Interviewer: What surface of Endodeoxyribonuclease 1 does this minibinder cover?

Designer: Two helical stretches bearing leucine, tryptophan, tyrosine and several serines, plus nearby loops carrying arginine and lysine. All structures and effects of sequence changes here are inferred from a computational model, not measured.

Interviewer: The target sequence is: MSRNKFEAAFAKSNPHFEYETKKFPYLVTHTYTPDFINPSTGQIFETKGRFTSADRSKHLAIKSQHPELDITLVFQRPQNKIRKGSKTSYADWCDKYGIKWMDGSKI

The starting binder is: SEERRARRRYRRARRRAERNLQEGLQDVEEESAEGHAAIAAGDGSEEASDAALSPKELEDEKMAYEMAYQIQMQQHYREFQRELREIRRRRQ

Modelled complex:
Amino acid sequence: MSRNKFEAAFAKSNPHFEYETKKFPYLVTHTYTPDFINPSTGQIFETKGRFTSADRSKHLAIKSQHPELDITLVFQRPQNKIRKGSKTSYADWCDKYGIKWMDGSKI
Amino acid sequence: SEERRARRRYRRARRRAERNLQEGLQDVEEESAEGHAAIAAGDGSEEASDAALSPKELEDEKMAYEMAYQIQMQQHYREFQRELREIRRRRQ
Repeated sequence: MSRNKFEAAFAKSNPHFEYETKKFPYLVTHTYTPDFINPSTGQIFETKGRFTSADRSKHLAIKSQHPELDITLVFQRPQNKIRKGSKTSYADWCDKYGIKWMDGSKI
Repeated sequence: SEERRARRRYRRARRRAERNLQEGLQDVEEESAEGHAAIAAGDGSEEASDAALSPKELEDEKMAYEMAYQIQMQQHYREFQRELREIRRRRQ
């Protein structure tokens, strides 16, 4: 029932209370601060060495909520796979979702 | 016919979007499972800790893929309808 001693004591004192029976959503907002912005064009450049699951989910959310932002991911190694054993490279993953990318090793 | 070809392109595009969703959801699950397994084996690295998602974090990452899927489906539907209107106009 309870996760710790204090909760258990409270539950014992209040046996008619319900424990973890309901869920209520609440919003926590995050801010995105681009690595680089070209001030002449508004183009955003985001450099990446590793492109993690959290990074991928973040950029999907940014594209969904801010479709007007012109973002290009600049990969150190765009051919790296998204995880061990995957056939999907970082570049392949971006192509699936229409996210712009470039090979940062050729700058 | 042109309409049949357009409908086939639309169905293929929908199947691609469905595959992208399934693959994305699987990727999130597998990366989190690998992180949890590493922690259970005694890996104290930041990589293992970051990869091992709580139930809420897992749900949030999956939601990003579900939203992307809905956007892809909406885009494919709009493209398909535009193609149909063009085909039917040319017959007039």

What happens with glutamine in place of the binder's Glu34 and methionine in place of Ile71?

Designer: Predicted affinity is higher. Glu34 only grazes target Arg83, whereas Gln34 rests against it and hydrogen-bonds to the target's Lys84 backbone. The longer Met71 keeps contact with target Ser64 and adds Lys63. Either swap could be responsible. This variant becomes the parent sequence, the best so far and the basis for comparison.

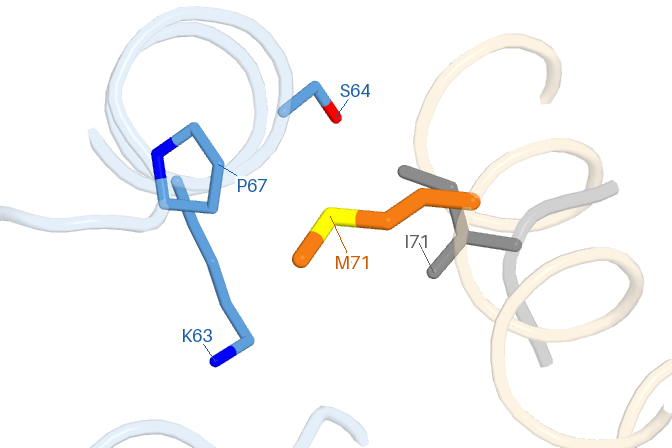
Methionine in place of Ile71 near target Lys63 and Ser64, with the old side chain gray, the new orange and target residues blue. The close-ups each come from a single predicted structure, whose polar contacts are dashed; the description keeps to bonds found in a majority of the models.

Interviewer: And glutamate in place of Asp50, leucine in place of Tyr65 and serine in place of Met67?

Designer: That variant is predicted to bind far more weakly, with no reliable placement. In the parent sequence, Tyr65 contacts target Leu60, Trp93 and Tyr97 and hydrogen-bonds to that tryptophan. Leucine lacks its ring and hydroxyl, though disturbing Asp50's salt bridge to target Arg50 or shortening Met67 may also matter.

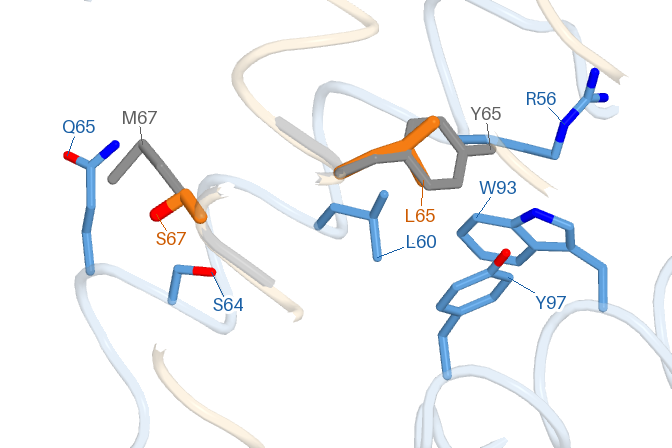
Leucine in place of Tyr65 and serine in place of Met67, overlaid on the parent pose near target Trp93 and Ser64.

Interviewer: What about glutamine in place of Glu61 and methionine in place of Ala68?

Designer: Binding is much less likely, by the model, which finds no convincing complex. Glu61 hydrogen-bonds to target Ser53 and Ala54, and little Ala68 touches target Leu60. The swaps remove charge and add bulk, but the cause is unclear.

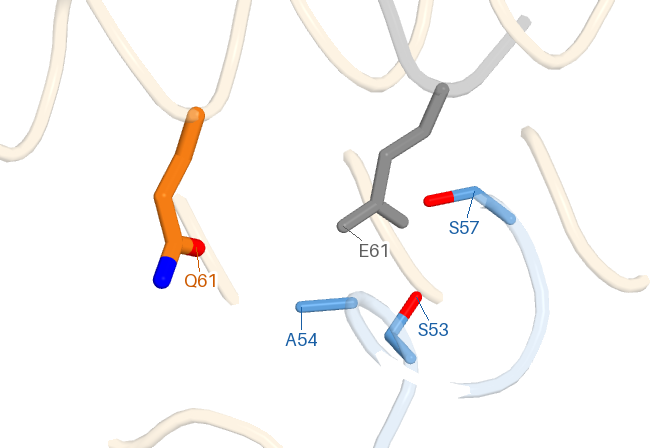
Glutamine in place of Glu61, overlaid on the parent pose near target Ser53 and Ala54.

Interviewer: Glutamate in place of Asp27, histidine in place of Glu46 and glutamine in place of Met67?

Designer: Predicted affinity is far lower, and the pose uncertain. Lengthening Asp27 might strain its salt bridge to target Arg83, while replacing Glu46 removes a negative charge near target Arg50.

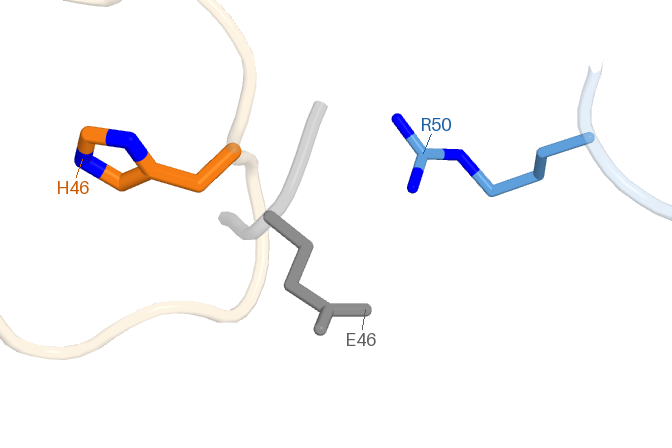
Histidine in place of Glu46, overlaid on the parent pose near target Arg50.

Interviewer: How about glutamate in place of Gln34, aspartate in place of Glu47 and threonine in place of Ala68?

Designer: Together they are predicted to diminish binding sharply, leaving no dependable pose. Gln34's amide can donate a hydrogen bond to the target backbone, which glutamate cannot, and branched threonine may fit poorly in the helix beside target Leu60.

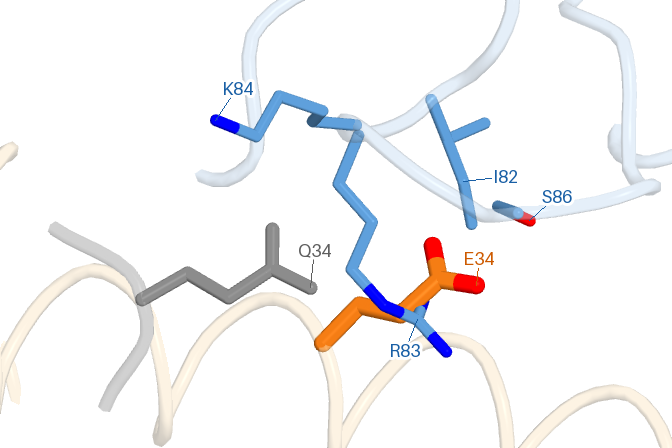
Glutamate in place of Gln34, overlaid on the parent pose near target Arg83 and Lys84.

Interviewer: Glutamine in place of both Leu58 and Glu61, with methionine in place of Ala68?

Designer: This variant is predicted to bind more tightly and becomes the parent sequence. Gln61 keeps the hydrogen bond to target Ser53. Met68 spans target Leu60 and Lys63, its backbone bonding to target Ser64. Those two swaps fare badly without Gln58, so it makes the difference here. Contacts don't explain why: neither residue at 58 steadily touches the target.

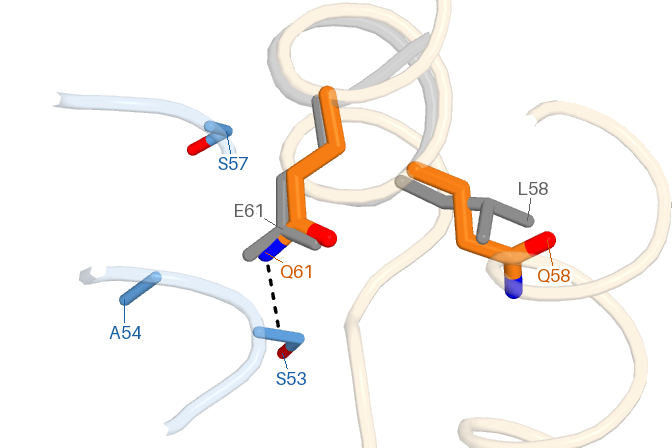
Glutamine in place of Glu61 and Leu58, shown with target Ser53, Ala54 and Ser57.

Interviewer: What of glutamate in place of Arg7, isoleucine in place of Glu30 and asparagine in place of His76?

Designer: By the model, it is far less likely to bind, and its placement is unreliable. Glu30's salt bridge to target Arg83 is forfeited. The other positions have no stable target contact but might affect the binder's helices, so no single swap can be blamed.

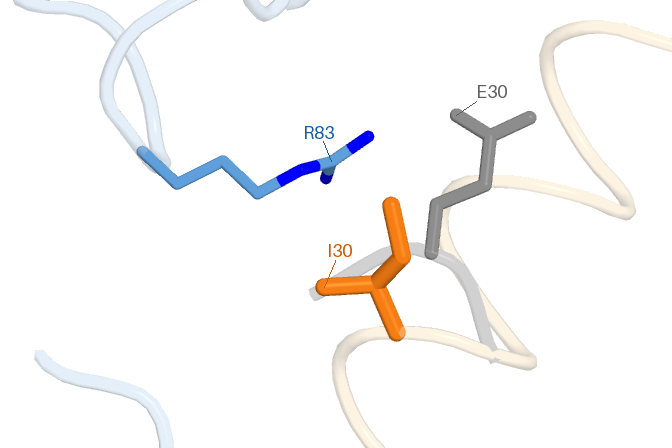
Isoleucine in place of Glu30 near target Arg83.

Interviewer: Glycine in place of Asn20, asparagine in place of Asp27 and tyrosine in place of Gln34?

Designer: Predicted affinity is much lower. Gly20 keeps a backbone hydrogen bond to target Tyr97 but loses asparagine's grip on target Lys96. Asn27 trades the salt bridge with target Arg83 for a hydrogen bond, and Tyr34 merely brushes target Lys84. Several polar anchors seem to loosen together.

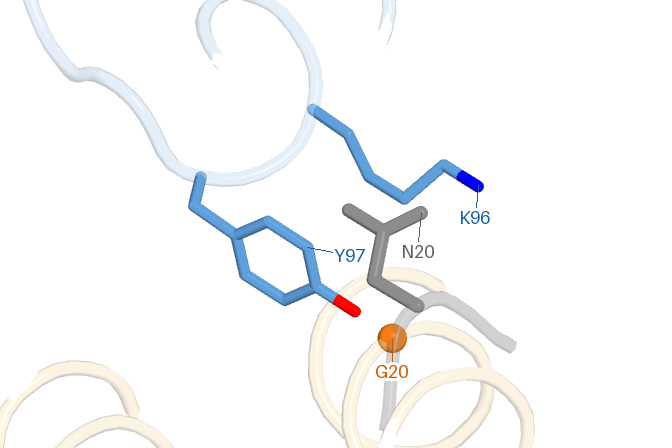
Glycine in place of Asn20 near target Lys96 and Tyr97.

Interviewer: And isoleucine in place of Glu30, histidine in place of Gln61 and phenylalanine in place of Met68?

Designer: These are predicted to boost binding, and all enter the parent sequence. Ile30 lies against target Arg83, so the old salt bridge appears dispensable. His61 keeps the bond to target Ser53 and adds contact with Ala54. Phe68 retains methionine's contacts and also reaches target Tyr97, plausibly filling out the hydrophobic patch.

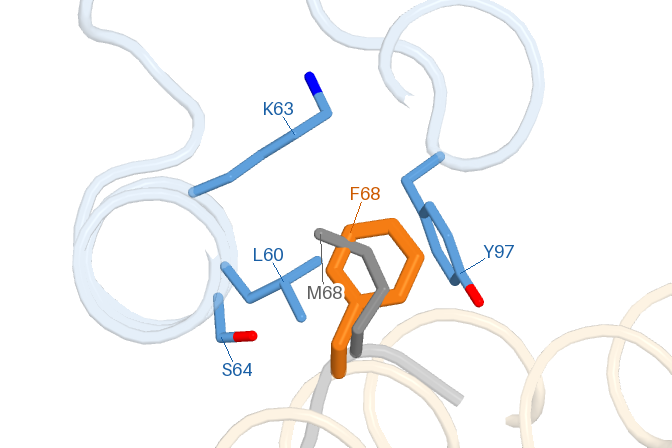
Phenylalanine in place of Met68 near target Leu60, Lys63 and Tyr97.

Interviewer: Glutamine in place of Glu23, histidine in place of Gln34 and methionine in place of Phe68?

Designer: The variant is predicted to bind much more weakly. The binder shifts, Gln23 offers target Lys96 a hydrogen bond instead of a salt bridge, His34 lets go of target Lys84, and Met68 misses target Tyr97. Each loss may contribute.

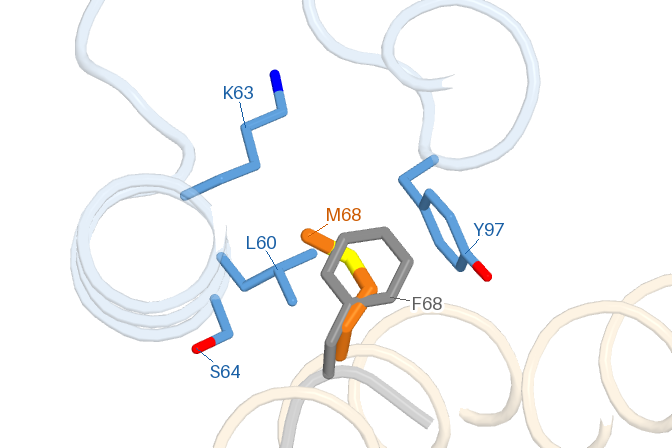
Methionine in place of Phe68 near target Leu60, Lys63 and Tyr97.

Interviewer: What about tyrosine in place of Asn20, aspartate in place of Ala64 and glutamate in place of Tyr65?

Designer: Modelled affinity is far lower, with no trustworthy pose. Ala64 sits against target Ser57 and Tyr65 against the hydrophobic patch, where burying acids is probably costly. Tyrosine also lacks the amide Asn20 presents to target Lys96.

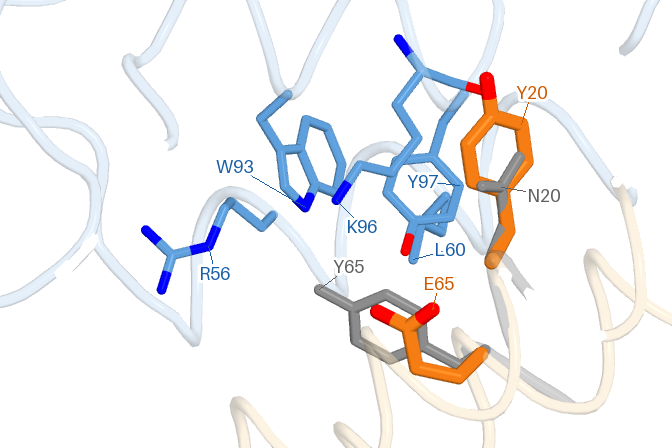
Glutamate in place of Tyr65 and tyrosine in place of Asn20, overlaid on the parent pose near target Trp93 and Lys96.

Interviewer: Glutamate in place of Leu53, valine in place of Tyr65 and leucine in place of Phe68?

Designer: Binding is predicted to diminish greatly. Binder Glu53 gains a hydrogen bond to target Ser53, and Leu68 still reaches target Tyr97. But Val65 touches only target Leu60, losing both aromatic partners, which may outweigh the gain.

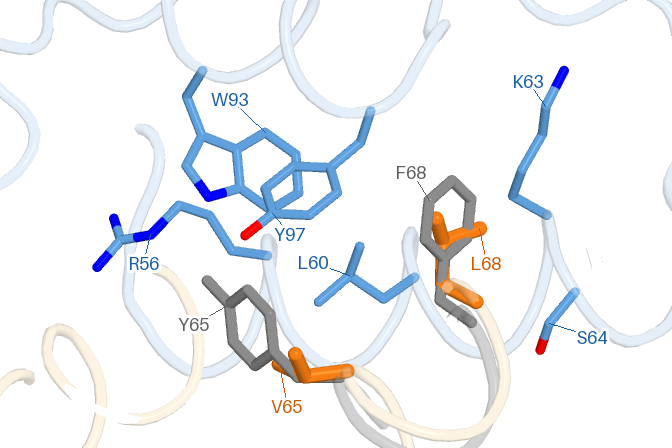
Leucine in place of Phe68 and valine in place of Tyr65 near target Leu60, Trp93 and Tyr97.

Interviewer: Methionine in place of Gly24 and histidine in place of Gln34?

Designer: The model makes binding far less likely and cannot settle on a placement. Gly24 skims target Tyr97, so methionine may crowd it, while histidine may again forfeit the bond to target Lys84.

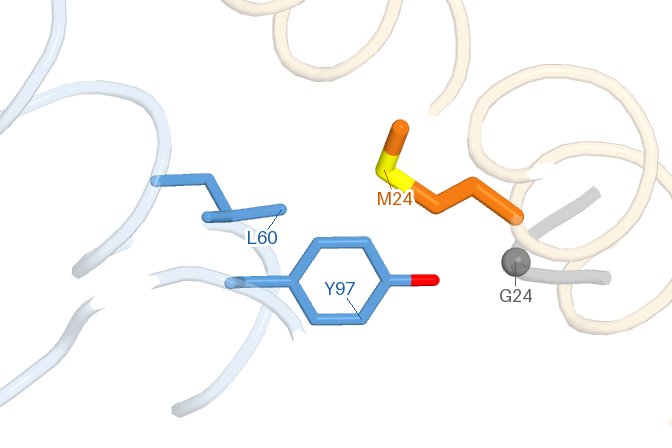
Methionine in place of Gly24 near target Leu60 and Tyr97.

Interviewer: And leucine in place of Gly24 with tyrosine in place of His61?

Designer: Predicted affinity is lower. Leu24 gains contact with target Leu60, Trp93 and Tyr97, yet binder Asn20 loses its hydrogen bonds, and Tyr61 lacks histidine's bond to target Ser53. The extra packing apparently fails to repay those losses.

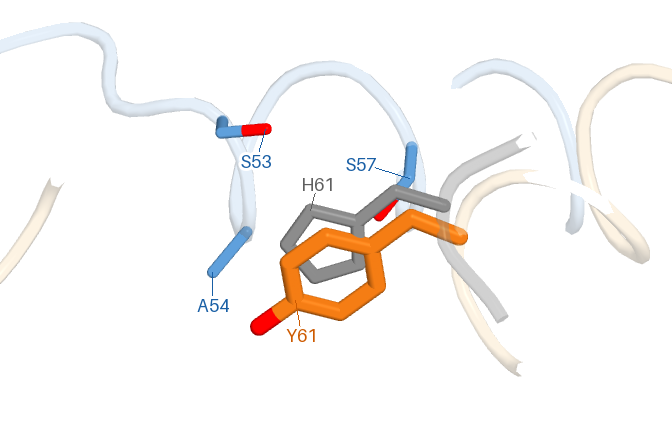
Tyrosine in place of His61 near target Ser53, Ala54 and Ser57.

Interviewer: Tryptophan in place of Asp27, aspartate in place of Ile30 and glutamate in place of Met71?

Designer: It is predicted to bind far more weakly, with no credible complex. Tryptophan cannot reproduce Asp27's salt bridge to target Arg83, and the acids may substitute poorly for nonpolar side chains resting on target Arg83 and Ser64.

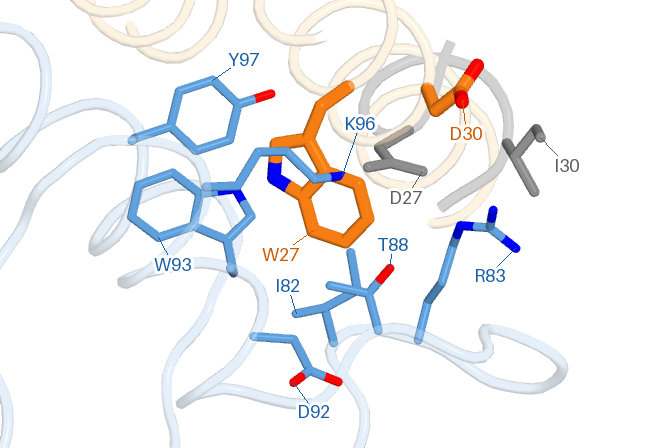
Tryptophan in place of Asp27 and aspartate in place of Ile30, overlaid on the parent pose near target Ile82 and Arg83.

Interviewer: How about arginine in place of Tyr65 and tryptophan in place of Phe68?

Designer: Expected affinity is much lower, and the pose unresolved. Both original rings meet target Leu60 and Tyr97. Arginine brings charge to that greasy patch, and tryptophan may be too large.

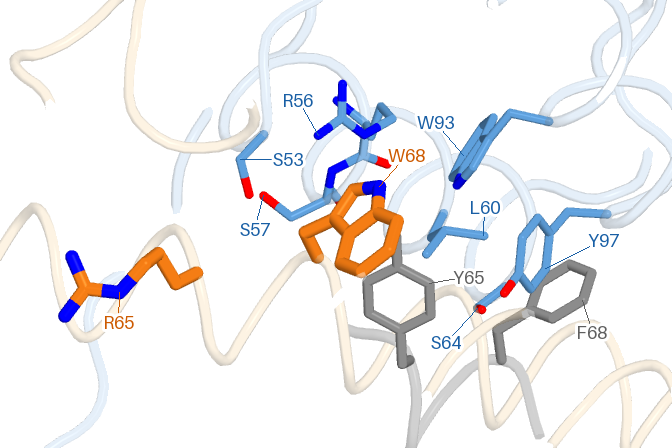
Arginine in place of Tyr65 and tryptophan in place of Phe68, overlaid on the parent pose near target Leu60, Trp93 and Tyr97.

Interviewer: Which design comes out best?

Designer: The one carrying Ile30, Gln34, Gln58, His61, Phe68 and Met71, whose predicted affinity is far higher than the starting binder's. Its sequence is: SEERRARRRYRRARRRAERNLQEGLQDVEIESAQGHAAIAAGDGSEEASDAALSPKEQEDHKMAYEMFYQMQMQQHYREFQRELREIRRRRQ

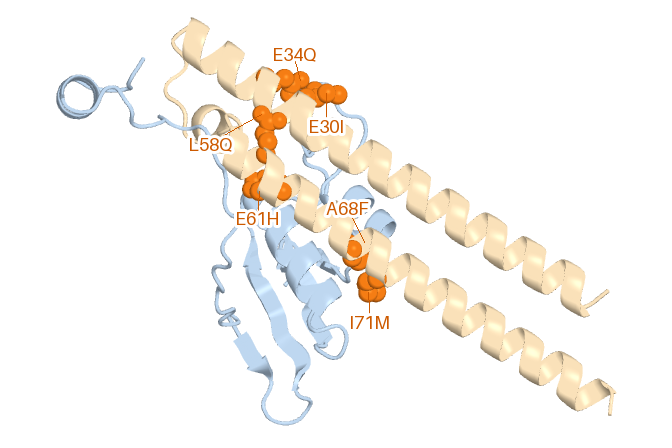
The final complex, with the target pale blue, the binder pale orange and side chains that differ from the start as orange spheres.

Interviewer: What does this target want from a binder?

Designer: The predictions favor aromatic binder residues, Tyr65 and Phe68, over the patch formed by target Leu60, Trp93 and Tyr97. Around them, they favor hydrogen-bonding side chains: Asn20 for the target's Lys96 backbone, Gln34 for its Lys84 backbone and His61 for its Ser53. Binder acids meet the basic rim, with Glu23 at target Lys96, Asp27 at target Arg83, Glu31 at target Arg56, and Glu46, Glu47 and Asp50 at target Arg50. The binder's Ile30 and Met71 add nonpolar contact, and its Gln58 appears to help indirectly.

Because the swaps come in groups, most single-position lessons are inferences. Still, the predictions argue against shrinking or charging binder position 65, adding bulk at 24, and giving up the polar contacts at 20, 23, 27 and 34.